Mutating a minibinder against an HK97 gp10 family phage protein

A methionine on one of the target's helices lay in the middle of the binding site, with hydrophobic side chains around it and arginines toward the edges. The target was an HK97 gp10 family phage protein from Streptosporangiales, possibly a single domain of it, and the binder was an 88-residue helical miniprotein.

Target sequence: MAVRVRVVGAQALRRVFARMTTDMHEVQEEVAEKWADAAYEGAVRDVPIDTGDLGSALEKRVRGSGSTADAEVGVWEDEEYYGQFVEFGTSKMAAQPFMYPNASAANRQVRGWVREGIEKRIG

Starting binder sequence: SELKEIFKRLREKTSPDDFSEAALEEEWAALKEAFVEKIGGKSATADDILEVLAEKFLKIVKKKNPKVAKKLKKKFKKDIEEFKKKYQ

Backbone model:
Amino acid sequence: MAVRVRVVGAQALRRVFARMTTDMHEVQEEVAEKWADAAYEGAVRDVPIDTGDLGSALEKRVRGSGSTADAEVGVWEDEEYYGQFVEFGTSKMAAQPFMYPNASAANRQVRGWVREGIEKRIG
Amino acid sequence: SELKEIFKRLREKTSPDDFSEAALEEEWAALKEAFVEKIGGKSATADDILEVLAEKFLKIVKKKNPKVAKKLKKKFKKDIEEFKKKYQ
Repeated sequence: MAVRVRVVGAQALRRVFARMTTDMHEVQEEVAEKWADAAYEGAVRDVPIDTGDLGSALEKRVRGSGSTADAEVGVWEDEEYYGQFVEFGTSKMAAQPFMYPNASAANRQVRGWVREGIEKRIG
Repeated sequence: SELKEIFKRLREKTSPDDFSEAALEEEWAALKEAFVEKIGGKSATADDILEVLAEKFLKIVKKKNPKVAKKLKKKFKKDIEEFKKKYQ
């Protein structure tokens, strides 16, 4: 008669927790997407009208990288410095912030979006 | 969903021994270890995820053993602050 002894805690926990990272990664990606959307929409709304194509140069980027997810909103390449001058001002131009106030507003919503994502998965 | 299974097991506990401070602290440590080991590096949302997990865990414990929940709240707060410092 073969007696099977199983260390339930170690093996069972490892399998459960190995699959838990999928839920966590999904929450991180969902929150990054929501952050990018909120920050982008605010920046488009607030970008000064008289800055030409600066508003159309705004982009949002969301990337999953292994165990994390990242979101960025900004202007890149040709408009990068102009966007910085508008945002922060220069010695000759007053600042007209359109990105960082909206990123800050989106940051304040992150905990609520995390709660929603976890609650959706807890049941 | 993996979170659903973990929290279902927590909700379905009925024995007083399962709601002792030691038993619940051990279960939290296992949850935190799995989170830390698999998520890795730093993330803007990782701190918030750990905080929300702690909150939901303690809410379930509070319904069944509020004295233990109060004690664990202090310990989980310290664990989370240590996590933030290590992975900044």

Every structure and binding outcome here came from prediction, and none was measured.

In the starting model, the binder's first helix lay against that methionine, M20, and reached target D23 and I122. Its second helix covered target F17 and M24, and its third ran along target R111, V114, R115 and I118. Each variant was built on the best design so far, called the parent sequence, and compared with it.

The first variant carried S1T and E2D. Binder S1 had hydrogen-bonded to target D23 and the backbone of R121, while E2 lay against target R19, M20 and D23. Predicted binding was essentially unchanged, and the parent sequence stayed. T1 kept both hydrogen bonds and D2 still touched R19 and M20, so these conservative mutations probably did much the same job.

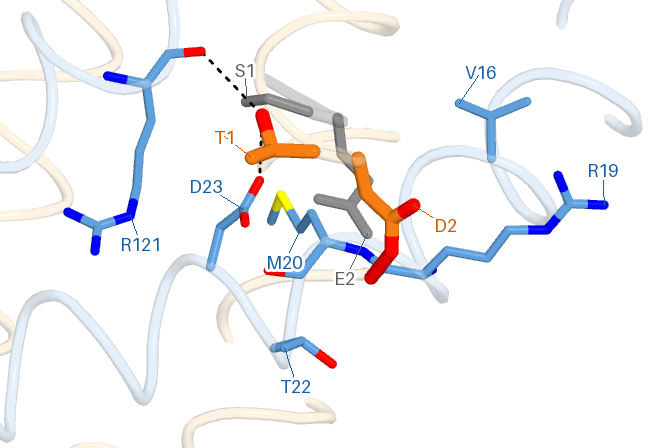
S1T and E2D near target R19, M20, D23 and R121, with old side chains gray, new ones orange and target residues blue. Throughout, dashed lines are the polar contacts of just the one model drawn; the text goes by what most predictions agree on, which may be fewer bonds.

Next came F35L in helix 2 and L53F in helix 3, at positions that had rested on target M24 and I118, respectively. The variant came out behind in the prediction. It could not be placed reliably on the target. Exchanging a ring and a branched chain preserved hydrophobicity but may have spoiled the fit.

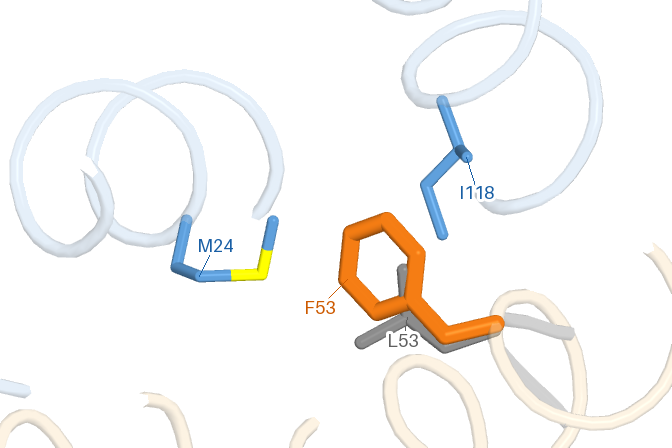
L53F overlaid on the parent pose, with target M24 and I118.

A30W, I49Y and V52L enlarged three binder side chains. A30 had touched target F17, I49 had met V27, Q28 and V114, and V52 had met V114, R115 and I118. Predicted binding was weaker. No dependable pose emerged, leaving crowding as a plausible but unconfirmed cause.

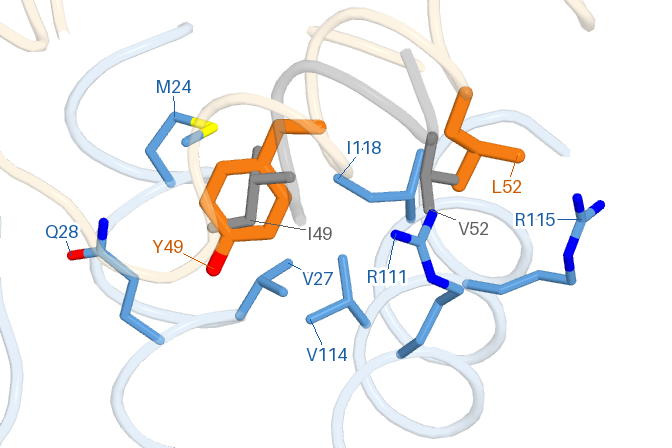
I49Y and V52L among target V27, Q28, V114, R115 and I118.

R9F, K32F and K56E replaced a basic residue in each of the first three helices. Binder R9 had grazed target L13, K32 had no stable partner, and K56 had touched target I122 and paired with E119 while sitting near the positive R115. This variant came out ahead and became the parent sequence. F9 settled against L13, and E56 formed a salt bridge with R115, though it now faced the negative E119. F32 stayed off the target, while binder E27 and A30 gained contacts with target L13 and R14, respectively. The added hydrophobic contact or the new charge pairing could have helped, but neither was isolated.

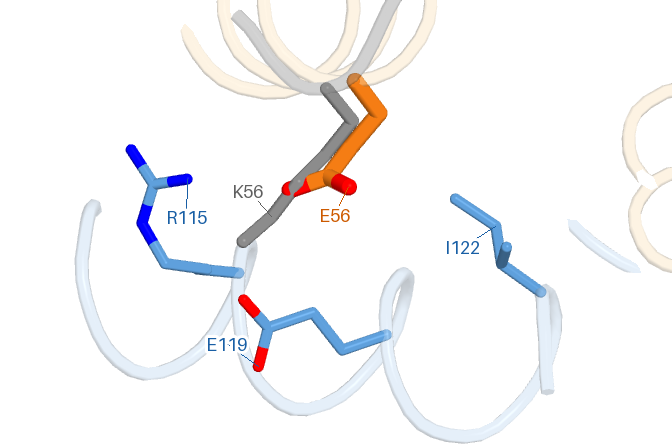
K56E beside target R115, E119 and I122.

The following variant combined S1R, E27D and L53V. Binder S1 had hydrogen-bonded to target D23 and R121, E27 had touched L13, and L53 had lain against M24 and I118. The prediction put it behind. The binder shifted, R1 kept only a backbone hydrogen bond to D23, D27 moved to target A10, and V53 exchanged M24 for target F17. Losing the terminal bond to R121 or shortening the leucine may have unsettled the arrangement.

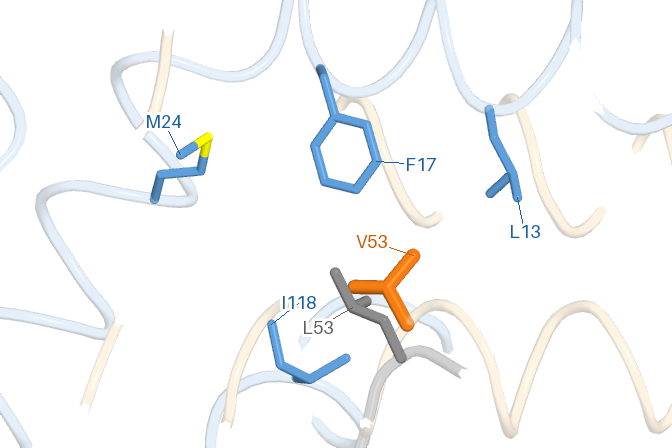
L53V with target L13, F17, M24 and I118.

A30I and L53W added bulk where the binder's alanine had met target R14 and F17 and its leucine had met M24 and I118. Binding was predicted to be weaker. The model found no trustworthy placement. Tryptophan may have been too large for the leucine's space, although the β-branched isoleucine could also have disturbed helix 2.

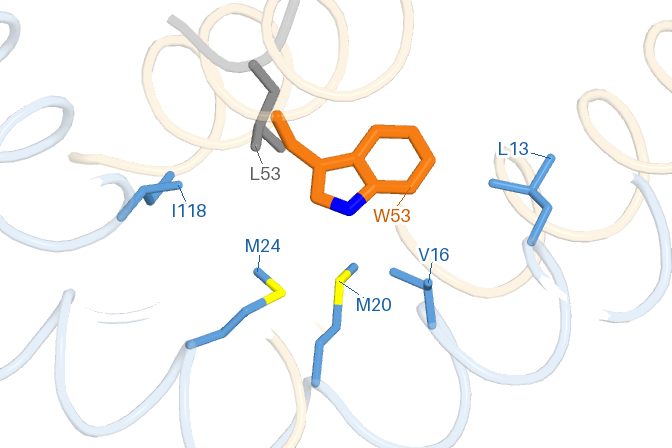
L53W near target M20, M24 and I118.

K4D, L31M and A44Y were tried together. Binder K4 had touched target I122 and shared a backbone hydrogen bond with R121, L31 had covered target F17 and M20, and the loop residue A44 had no regular contact. The variant fell far behind in the prediction. With its position uncertain, contacts could not explain the loss or assign it to one mutation.

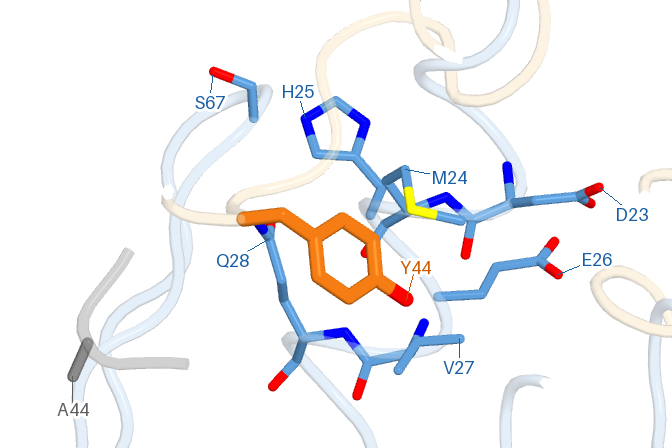
A44Y overlaid on the parent pose, near target M24, V27, Q28 and S67.

E26R reversed a binder charge that had paired with target R14, and V52H replaced a valine nestled among target R111, V114, R115 and I118. Predicted binding weakened. There was no reliable pose to inspect, but an arginine facing another arginine and a polar ring in a largely hydrophobic spot were both plausible costs.

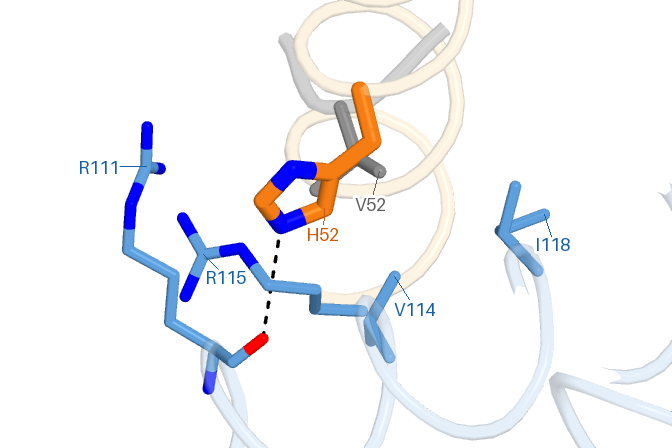
V52H among target R111, V114, R115 and I118.

Another variant joined I39V and L53Y to the reversion E56K. Binder I39 and L53 had both touched target M24, L53 had also met I118, and E56 had paired with R115. It came out behind the parent sequence. V39 no longer held a contact, Y53 lay on target M20 and M24 but left I118, and K56 paired with E119 again, close to R115. Poorer hydrophobic coverage may have mattered as much as the charge reversal.

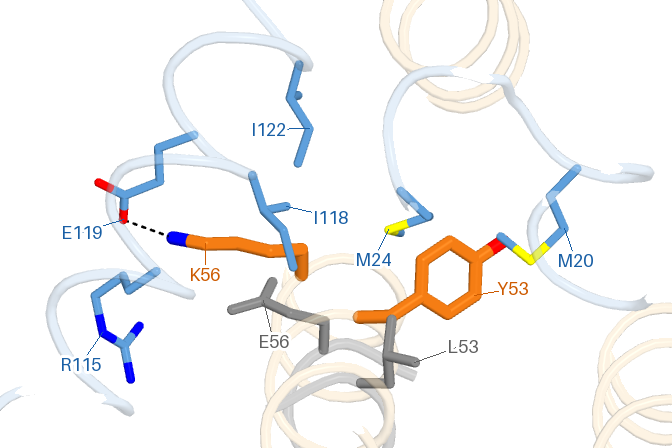
E56K and L53Y with target M20, M24, R115, I118 and E119.

E26W, I49N and E55P altered the binder glutamates that had paired with target R14 and R115, along with the isoleucine lying on target V27, Q28 and V114. Predicted binding was much weaker. No credible pose remained. Lost salt bridges, a polar amide in a hydrophobic position and a proline within helix 3 could each have contributed.

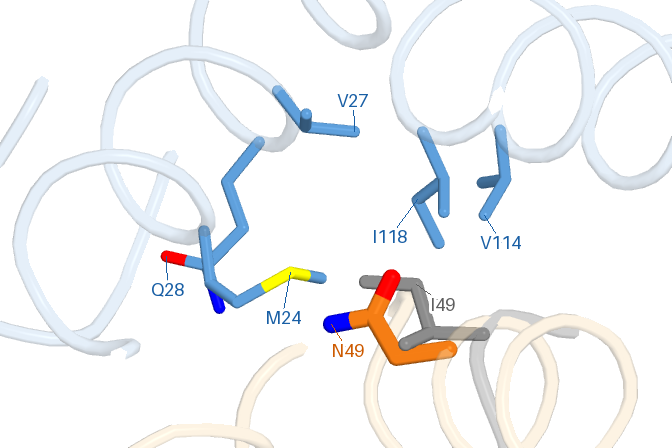
I49N facing target V27, Q28 and V114.

S1G, F9L and R11K changed the binder's N-terminal region. S1 had bonded to target D23 and R121, F9 had rested on L13, and R11 had brushed I122 and G123. The prediction was about level, so the parent sequence was retained. G1 lost the serine's hydrogen bonds, L9 touched target A12 and L13, and K11 only skimmed G123. New contacts from binder E2 to target T22 and D23, and from binder E5 to target V16, may have compensated.

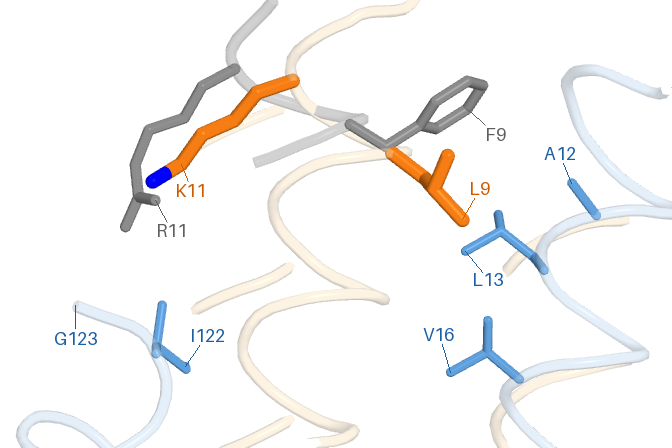
F9L and R11K with target A12, L13, I122 and G123.

K38G removed a binder side chain that had lain on target A18 and T21, and E56L removed the charge between target R115 and E119. Predicted binding hardly moved, and neither mutation was kept. Both new residues made only glancing contact, while the backbone of binder G40 gained a hydrogen bond to target S67. The salt bridge at position 56 seemed dispensable, perhaps because repulsion from E119 had offset it.

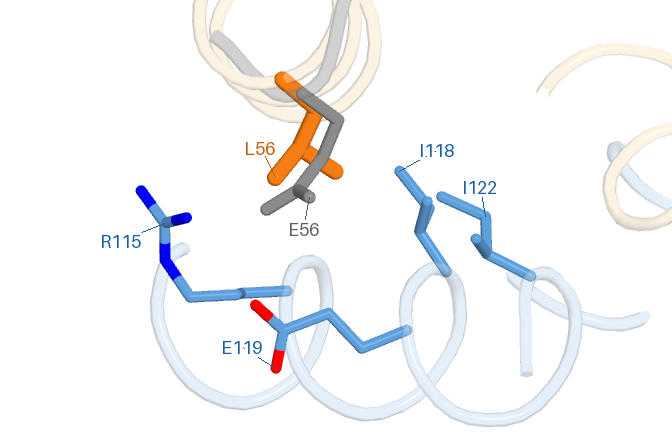
E56L beside target R115, I118, E119 and I122.

A22E and K38S both fell in helix 2, where A22 had no lasting target contact and K38 had touched target A18 and T21. Predicted binding was stronger, and this variant became the parent sequence. S38 sat against target M20 and M24, and E22 remained out of contact. Binder T45 gained target V114, although binder A30 left R14, L31 left M20 and E56 lost its bridge to R115. The small serine may have let the helix settle differently, but an indirect effect of E22 could not be excluded.

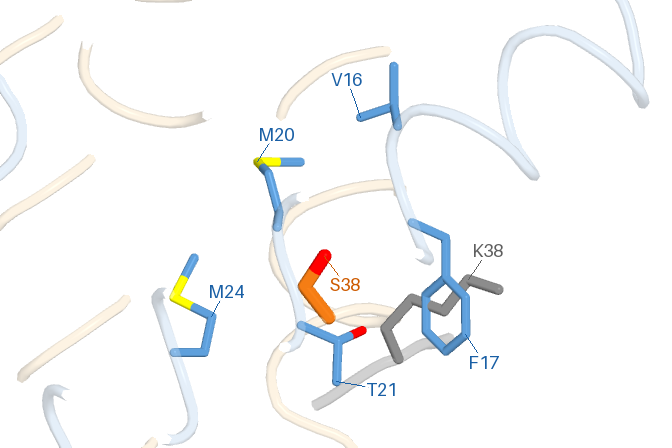
K38S with target M20, T21 and M24, the earlier binder overlaid on the variant's pose.

F7R, L10I and S38V followed. Binder F7 had leaned on target I122, L10 had no consistent partner, and S38 had met M20 and M24. The variant came out far behind in the prediction. The binder moved, R7 only brushed I122 and G123, and neither I10 nor V38 held a contact. The backbone bond from binder K4 to target R121 also disappeared. A charge in place of the aromatic ring, or branching at position 38, may have displaced the helices.

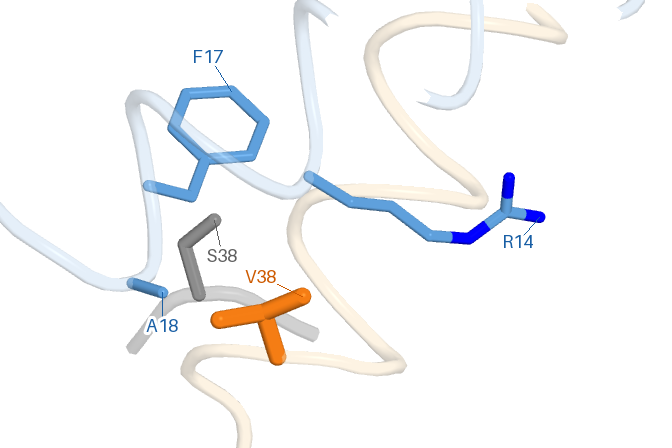
S38V with target R14, F17 and A18, the earlier binder overlaid on the variant's pose.

In the variant with K4Q, R11Y and F35N, the replaced residues had been hydrogen-bonded to the target backbone at R121 and I122 or, for F35, pressed against target M20. Predicted binding dropped sharply. The complex was too uncertain to read, though swapping a large hydrophobic ring for a small amide beside the methionine was a reasonable suspect.

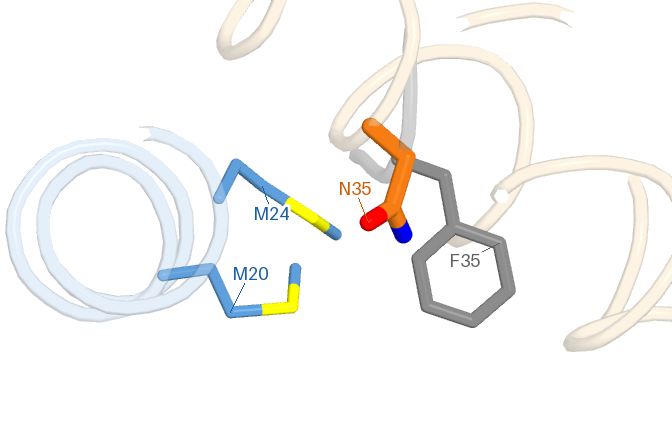
F35N overlaid on the parent pose, with target M20 and M24.

F7V, D18S and I39K were then combined. Binder F7 had touched target I122, the loop residue D18 had no settled contact, and I39 had met target M24 while its backbone bonded to S67. The prediction placed this variant far behind. It yielded no convincing pose. Reduced coverage of I122 and a charge beside M24 might both have hurt.

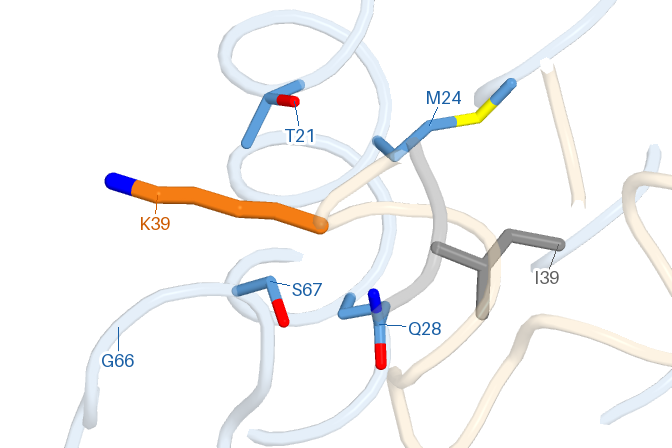
I39K overlaid on the parent pose, near target M24, Q28 and S67.

E2D was paired with T45S. Binder E2 had touched target M20, formed a salt bridge with R19 and bonded through its backbone to D23, while T45 had rested on target V31 and V114. Predicted binding was weaker. D2 kept the salt bridge and backbone bond but left M20, and S45 only grazed its neighbors, although binder L31 and E56 regained target M20 and R115. Since E2D had been tolerated alongside S1T, the missing threonine methyl group seemed the likelier cause, though that earlier test used a different parent sequence.

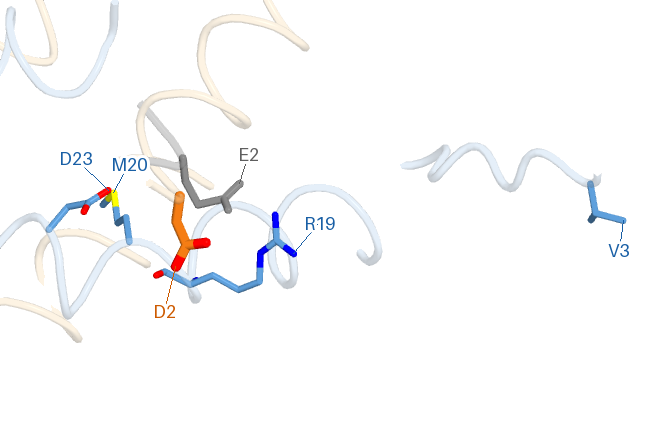
E2D beside target R19, M20 and D23.

The best design was the A22E and K38S variant, which also inherited R9F, K32F and K56E. It came out far ahead of the starting design in the prediction, and its interface was modelled with moderate confidence.

Final binder sequence: SELKEIFKFLREKTSPDDFSEEALEEEWAALFEAFVESIGGKSATADDILEVLAEEFLKIVKKKNPKVAKKLKKKFKKDIEEFKKKYQ

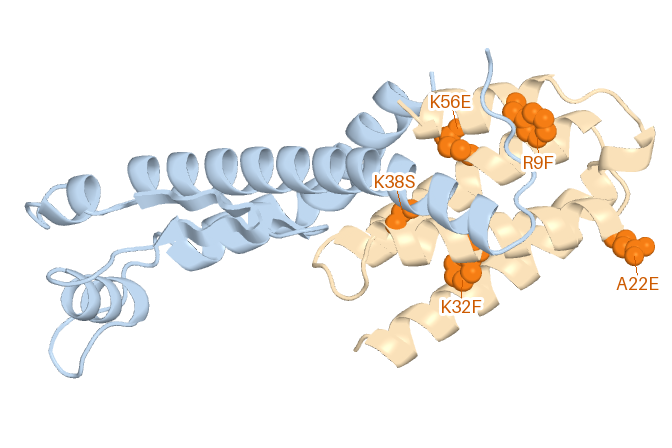
The final complex, with the target pale blue, the binder pale orange and side chains that differ from the start as orange spheres.

Overall, the predictions favored a closely fitted hydrophobic face over target M20, M24, V114, I118 and I122. The binder supplied aliphatic side chains at L3, I6, I39, I49, V52 and L53, aromatic rings at F7 and F35, a small serine at 38 and a threonine at 45. Binder F9 added a peripheral contact, finally with target V5. Around this face, the binder's acidic D48, E51 and E55 paired with target R111 and R115, and E2 paired with target R19, while the N-terminus hydrogen-bonded to target D23 and R121.

Binder positions 1, 9 and 56 tolerated some variety. The predictions disfavored variants that put polar or charged residues on the hydrophobic face, enlarged or shrank L53, added bulk at positions 30, 49 and 52, or placed proline in helix 3. Because the mutations always came in groups, these preferences remained inferences about the individual positions.